Mutating a helical minibinder against a bacterial SH3 domain-containing protein

The surface covered by the binder was a stretch of strand and loop on an SH3 domain-containing protein from Pseudonocardiaceae. It offered exposed hydrophobic and aromatic side chains, with charged groups among them. The binder was a 63-residue helical miniprotein. All structures and outcomes here were computed, and none came from an experiment.

Target sequence, possibly one domain of the full protein: MGTRLRKFGAGLAAFMLATTGASIFTASPAVAAVPCGPSAPDKDTRIAQTVNKDPRFPLGVQMRTGPGLNCDPIVRVPWEAWVDLNCFRRGDSVNGVTTWSAVRFAQHFGWISDYHLSGQGSNFNCG

Starting binder: QQQEEENKKEMKELEKKYKEIKKKYGNLKSSDPKKKKENMEKWNKALLEYMKEYEALMKKIAQ

Co-folded model of the target and the binder:
């Protein structure tokens, strides 16, 4: 039973709190931010469709520069659009889902929470 | 009042457009992989145009 088979078994914590061992920093306490711009090799040949789980919200899902809500927006991908999957990484929780897939939509490449992707997004960890 | 009624009419026209897009492109049934890919691209393009129109209308209403 590899970590890949337990893609959704972890990450029930919606928000990461920064805890430091023995280091002293002069900056304000920081929440451990998800890295933006991480690598995303093309490991998955499948496509997924974006899924709106609140039909009163008719725009689309925000594609971001990384698997976190702190990462800059790139483009809003319309609901029900098809995207090409590369791989997934763990990041911020969206309604209890802590994985994000790196996807291509038109000429854009970025990260979408697996909460909003059909088939739970990519099955391949980016590494 | 008149602007509010025009906005409601535009919203209904957008809803109708979405339904037509879904009717035309919302089913990827084709035995030809090239045709299926082309339909997916047309679907995505139509949805993107719809979303931009919807966003523009929402911004107009919010003014």
């Amino acid at each position: 039973m590899g970590t890949r088979l337990r893609k959704f078994g972890a990450g029930l914590a919606a928000f990461m709190l920064a805890t430091t061992g023995a280091s002293i920093f002069t900056a304000s306490p920081a929440v451990a931010a998800v890295p933006c711009g991480p690598s995303a090799p093309d490991k998955d040949t499948r496509i997924a469709q974006t899924v709106n789980k609140d039909p009163r919200f008719p725009l689309g899902v925000q594609m971001r520069t990384g698997p976190g809500l702190n990462c800059d927006p790139i483009v809003r991908v319309p609901w029900e659009a098809w995207v090409d999957l590369n791989c997934f990484r763990r990041g911020d929780s969206v309604n209890g889902v802590t994985t994000w897939s790196a996807v291509r939509f038109a000429q854009h490449f970025g990260w979408i929470s697996d909460y909003h992707l059909s088939g739970q997004g990519s099955n391949f960890n980016c590494g | 009042q008149q602007q509010e009624e025009e906005n409601k009419k535009e919203m209904k026209e957008l809803e109708k457009k979405y339904k037509e897009i879904k009717k035309k492109y919302g089913n990827l049934k084709s035995s030809d992989p090239k045709k299926k890919k082309e339909n997916m691209e047309k679907w995505n393009k139509a949805l993107l145009e719809y979303m931009k129109e919807y966003e523009a209308l929402m911004k107009k209403i919010a003014q």

The binder's second helix made most of the starting contacts. M40 lay against target I47 and W82, while W43 and N44 hydrogen-bonded to the backbone of target E80 and W82, respectively. L47, L48 and M51 gathered around target P78, Y54 rested on target P58 and L59, and E55 formed a salt bridge with target R76. From the first helix, Y18 hydrogen-bonded to target E80 and L28 touched target W82. Each mutant was built on the best design so far, called the parent, and compared with it.

L47H ranked far lower than the parent. The leucine had sat against target P78, E80 and A81, and with histidine the complex could not be modelled reliably. A polar, rigid ring was probably a poor substitute for an aliphatic side chain in the middle of the interface.

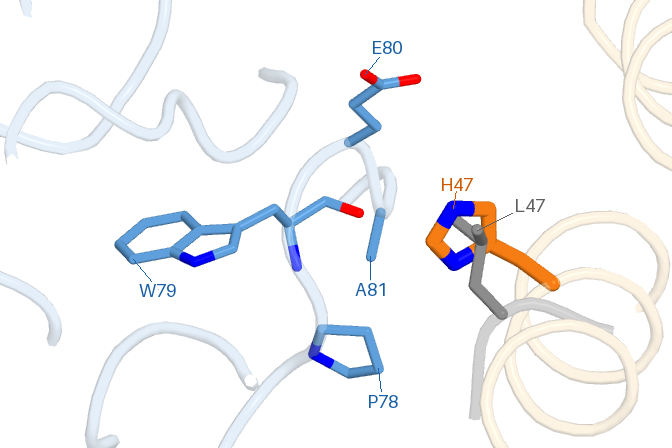
L47H near target P78, E80 and A81, with the old side chain gray, the new one orange and target residues blue. Each close-up shows one of several predicted models, with close polar atoms joined by dashes; the text goes by what most predictions agree on, which may be fewer bonds.

N44D/M51K/E55D was predicted to bind much more weakly, and no dependable binding mode emerged. N44 had contacted target A81, W82 and F105, M51 had lain across target L59, R76 and P78, and E55 had paired with R76. Charges at 44 and 51 may have been costly to bury, though the effects of the three mutations could not be separated.

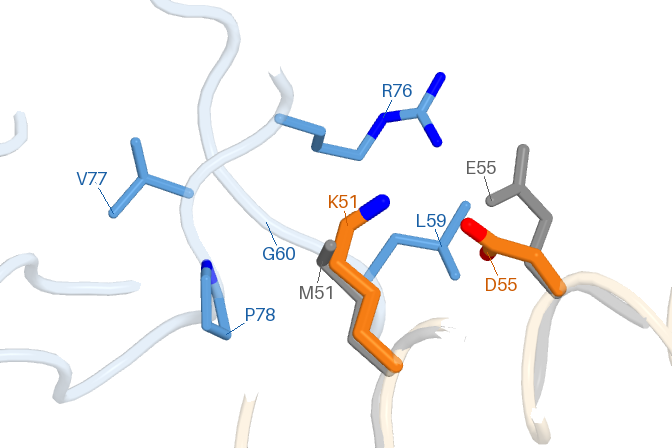
M51K and E55D near target L59, R76 and P78, with the mutant laid onto the parent's pose.

K22R/L28R/M51A ranked lower. Position 22 had no stable target contact with either side chain, and R28 still touched target W82. Alanine at 51 only grazed target L59 and no longer reached R76 or P78, making lost packing the likeliest cause.

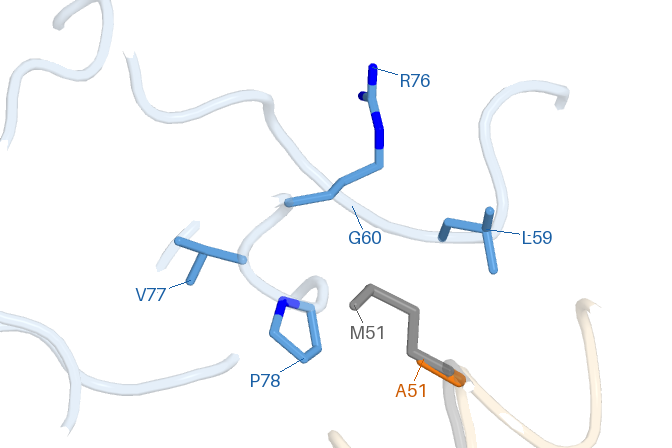
M51A beside target L59, R76 and P78.

L28W/K37R was predicted to strengthen binding and became the parent. K37 had made no lasting contact, whereas R37 formed a salt bridge with target D84, perhaps helped by arginine's longer reach. W28 lost the leucine's contact with target W82. The salt bridge was the visible gain, but neither mutation was tried alone.

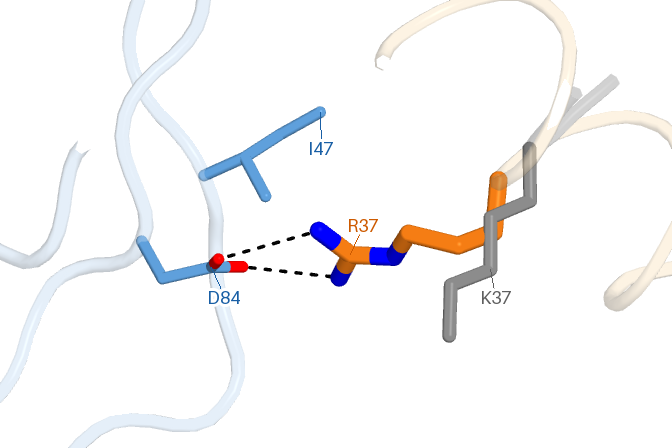
K37R with target I47 and D84.

With M51L/Y54V/E55V, the ranking fell sharply. L51 kept target L59 and P78 but lost R76. V54 still touched L59, V55 hardly did, and binder M58 gained a contact with it. These shorter, branched side chains may have covered the patch less well despite being hydrophobic.

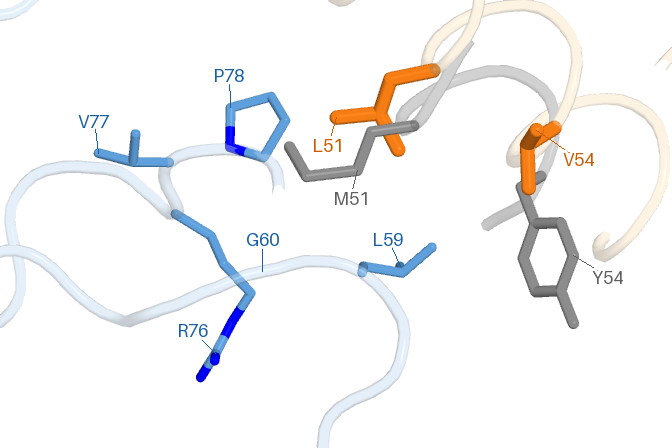
M51L and Y54V near target L59, R76 and P78.

L48Y was predicted to bind more tightly and was carried forward. Leucine had touched only target P78, while tyrosine also reached V75 and F105. The larger ring apparently covered hydrophobic surface that had gone unused, outweighing the loss of binder L47's contact with target A81.

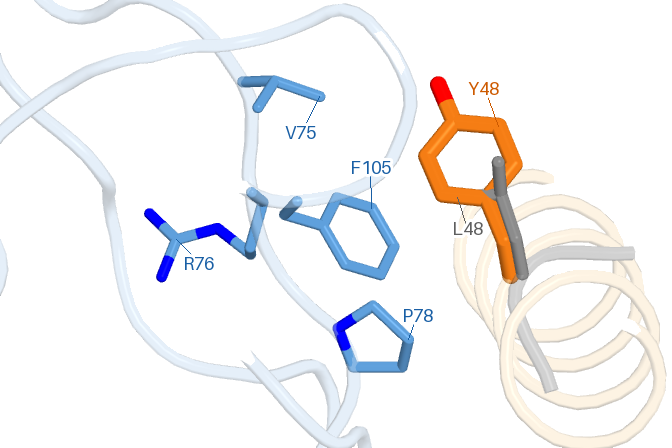
L48Y among target V75, P78 and F105.

M51F on its own ranked far lower. Phenylalanine retained target L59 and P78 but lost R76, while binder L47 regained target A81. Hydrophobicity was evidently not enough here, and the site seemed to suit the slender, flexible chain of methionine.

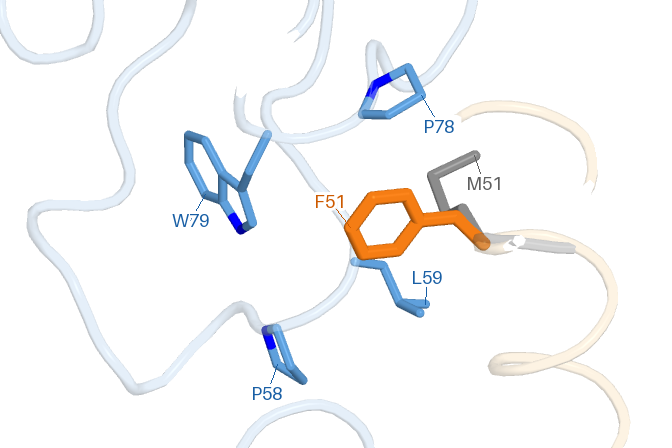
M51F near target P58, L59 and P78, with the parent binder laid onto the mutant's pose.

M51H/Y54N was predicted to weaken binding greatly, leaving the binder without a trustworthy placement. Both original residues had leaned on target L59, and both replacements were more polar. Histidine may also have shared phenylalanine's difficulty in fitting at 51.

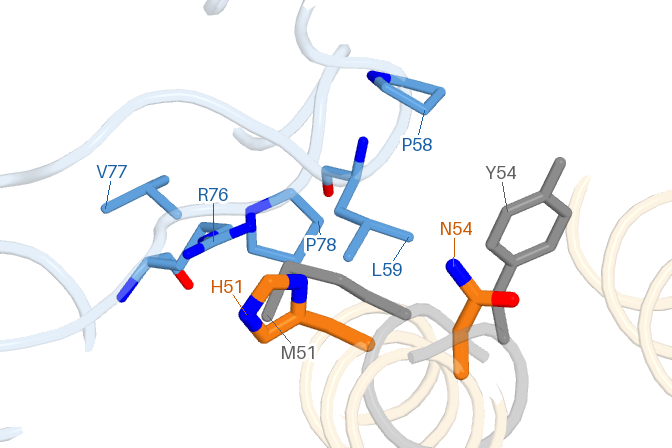
M51H and Y54N near target P58, L59, R76 and P78.

M40F/M51G also ranked far below the parent, and its docking was uncertain. M40 had contacted target I47 and W82, where a stiff ring might not have fitted. Glycine removed the side chain at 51 altogether and tends to destabilize helices, so M40F could not be judged separately.

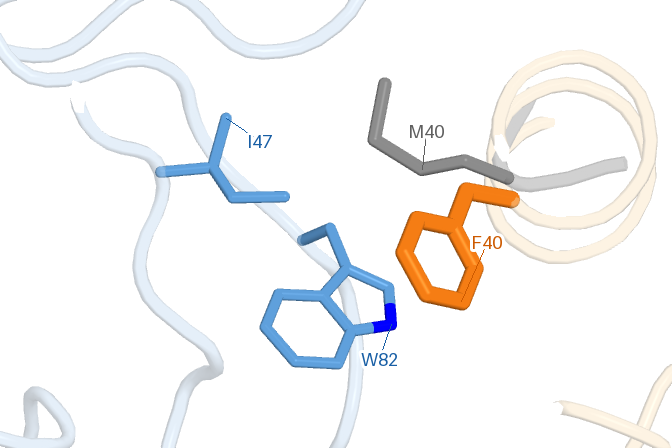
M40F beside target I47 and W82.

R37A/M51Q/Y54F was predicted to bind more weakly. Alanine gave up the salt bridge to target D84. Q51, unbranched near the backbone like methionine, kept contact with target L59 and P78 and hydrogen-bonded to the backbone of L59 and R76. F54 and binder M58 both touched target P58 and L59, and L47 regained target A81. These gains apparently did not offset the lost salt bridge, the more polar residue at 51, or both.

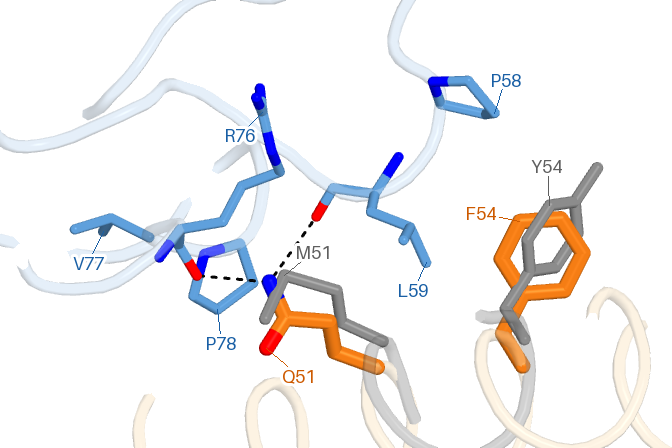
M51Q and Y54F near target P58, L59, R76 and P78.

Y18D/Y54E ranked lower. D18 lost the hydrogen bond to target E80 and may have been repelled by that carboxylate. E54 still touched target L59, although an acid is an unlikely partner for leucine. Added contacts from binder L47 and M58 did not compensate.

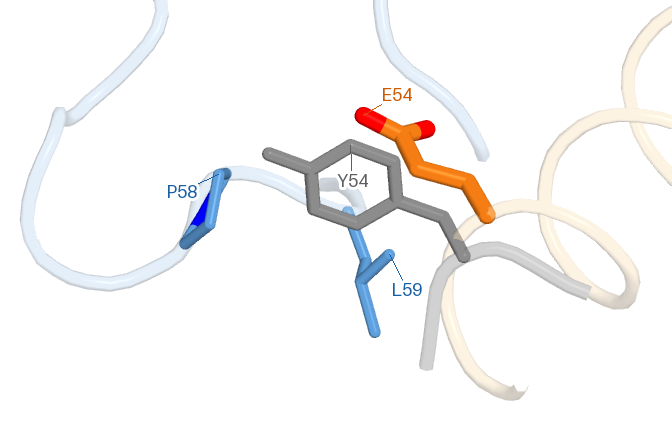
Y54E next to target P58 and L59.

Y18K left the ranking essentially unchanged, and the parent was kept. A salt bridge to target E80 replaced the tyrosine's hydrogen bond, in what looked like an even exchange.

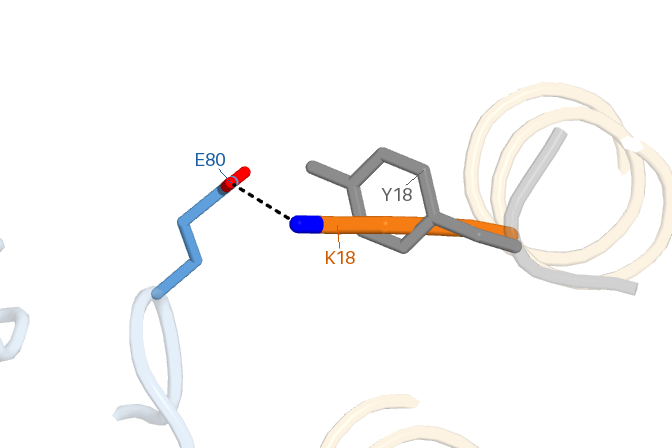
Y18K with target E80.

For W43R/M51F/E55N, predicted binding was much weaker, with no credible arrangement of the complex. W43 had rested on target E80 and hydrogen-bonded to its backbone, and E55 had touched target L59. M51F had already caused a large drop alone, so this mutant said little about the other two mutations.

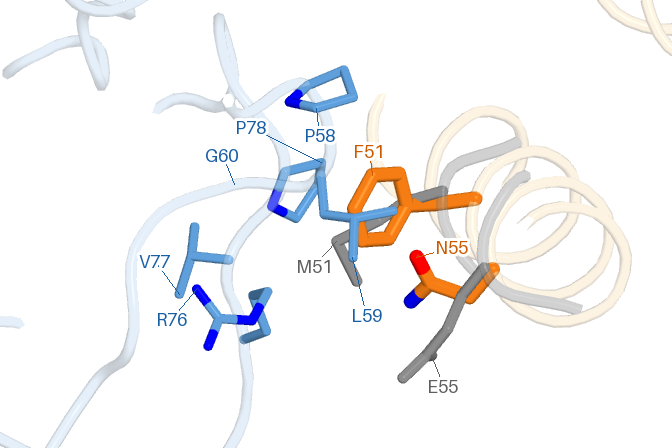
M51F and E55N near target L59, R76 and P78, with the mutant laid onto the parent's pose.

L47Y ranked far lower and gave no reliable model of the complex. In this parent the leucine contacted target P78 and E80. Together with L47H, the result suggested a snug site with little room for a ring or a polar group.

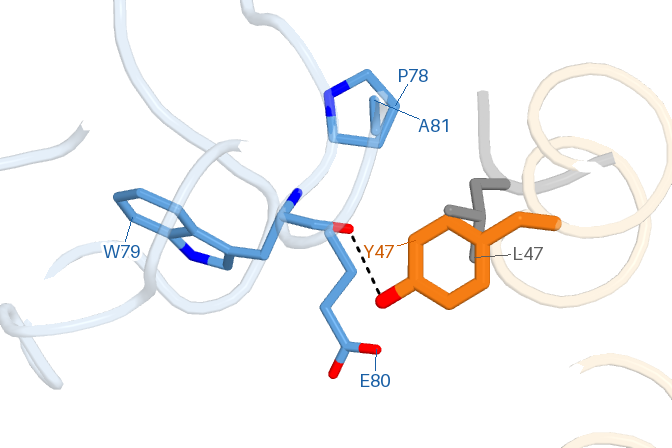
L47Y near target P78, E80 and A81.

Y18K/W43Y/Y54K was predicted to strengthen binding and became the new parent. K18 again paired with target E80, and K54 kept the contact with target L59, presumably through its aliphatic stem. Y43 preserved the hydrogen bond to the E80 backbone but packed against target W82 instead of E80. Binder W28 now reached target I47 and W82, and K29 reached W82, while N44 lost target A81. Since Y18K alone had been neutral, the gain probably involved W43Y, Y54K or the combination, perhaps through closer packing around W82.

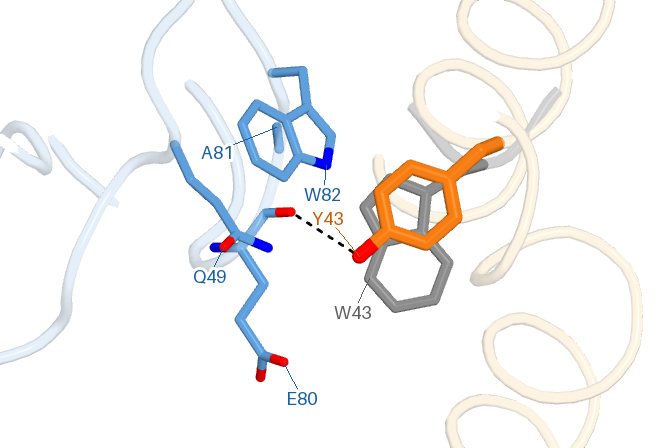
W43Y among target E80, A81 and W82.

Y48D ranked far lower. Aspartate lost target V75 and F105 and only brushed P78. Binder W28, K29 and M51 also lost contacts, and gains from M40 on target I47 and an E55 salt bridge to target R76 did not make up for this. As with L48Y, the result pointed to the value of a large ring on this hydrophobic patch.

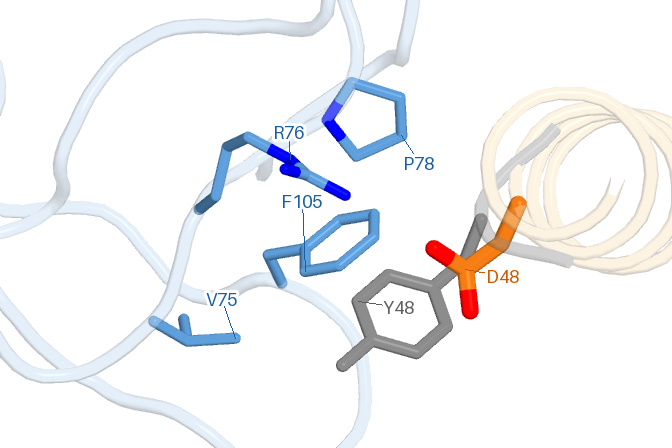
Y48D near target V75, P78 and F105.

The best design overall carried Y18K/L28W/K37R/W43Y/L48Y/Y54K. It ranked far higher than the starting binder, and its interface was predicted with confidence.

Final binder: QQQEEENKKEMKELEKKKKEIKKKYGNWKSSDPKKKRENMEKYNKALYEYMKEKEALMKKIAQ

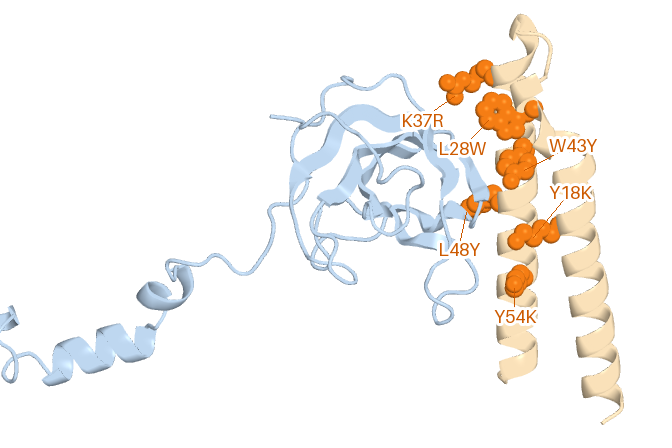
The final complex, with the target pale blue, the binder pale orange and side chains that differ from the start as orange spheres.

For this target, the predictions favored a helix whose positions 47, 48 and 51 enclosed target P78. Position 47 preferred leucine to either ring tried. Position 48 did best with tyrosine, which extended to target V75 and F105. Position 51 favored methionine spanning target L59, R76 and P78, and every mutant that replaced it ranked lower, though only phenylalanine was tried alone.

Around target W82, the best design used binder W28, K29, M40, Y43 and N44, with the last two supplying hydrogen bonds to the target backbone. At the edges, K18 and K22 paired with target E80 and R37 with target D84, while K54, E55 and M58 covered target L59. Evidence for these individual choices was thinner, because most were changed only in combination or not at all. The predictions argued against rings at 47 and 51, a small charged residue at 48 and, less firmly, an acid facing target E80.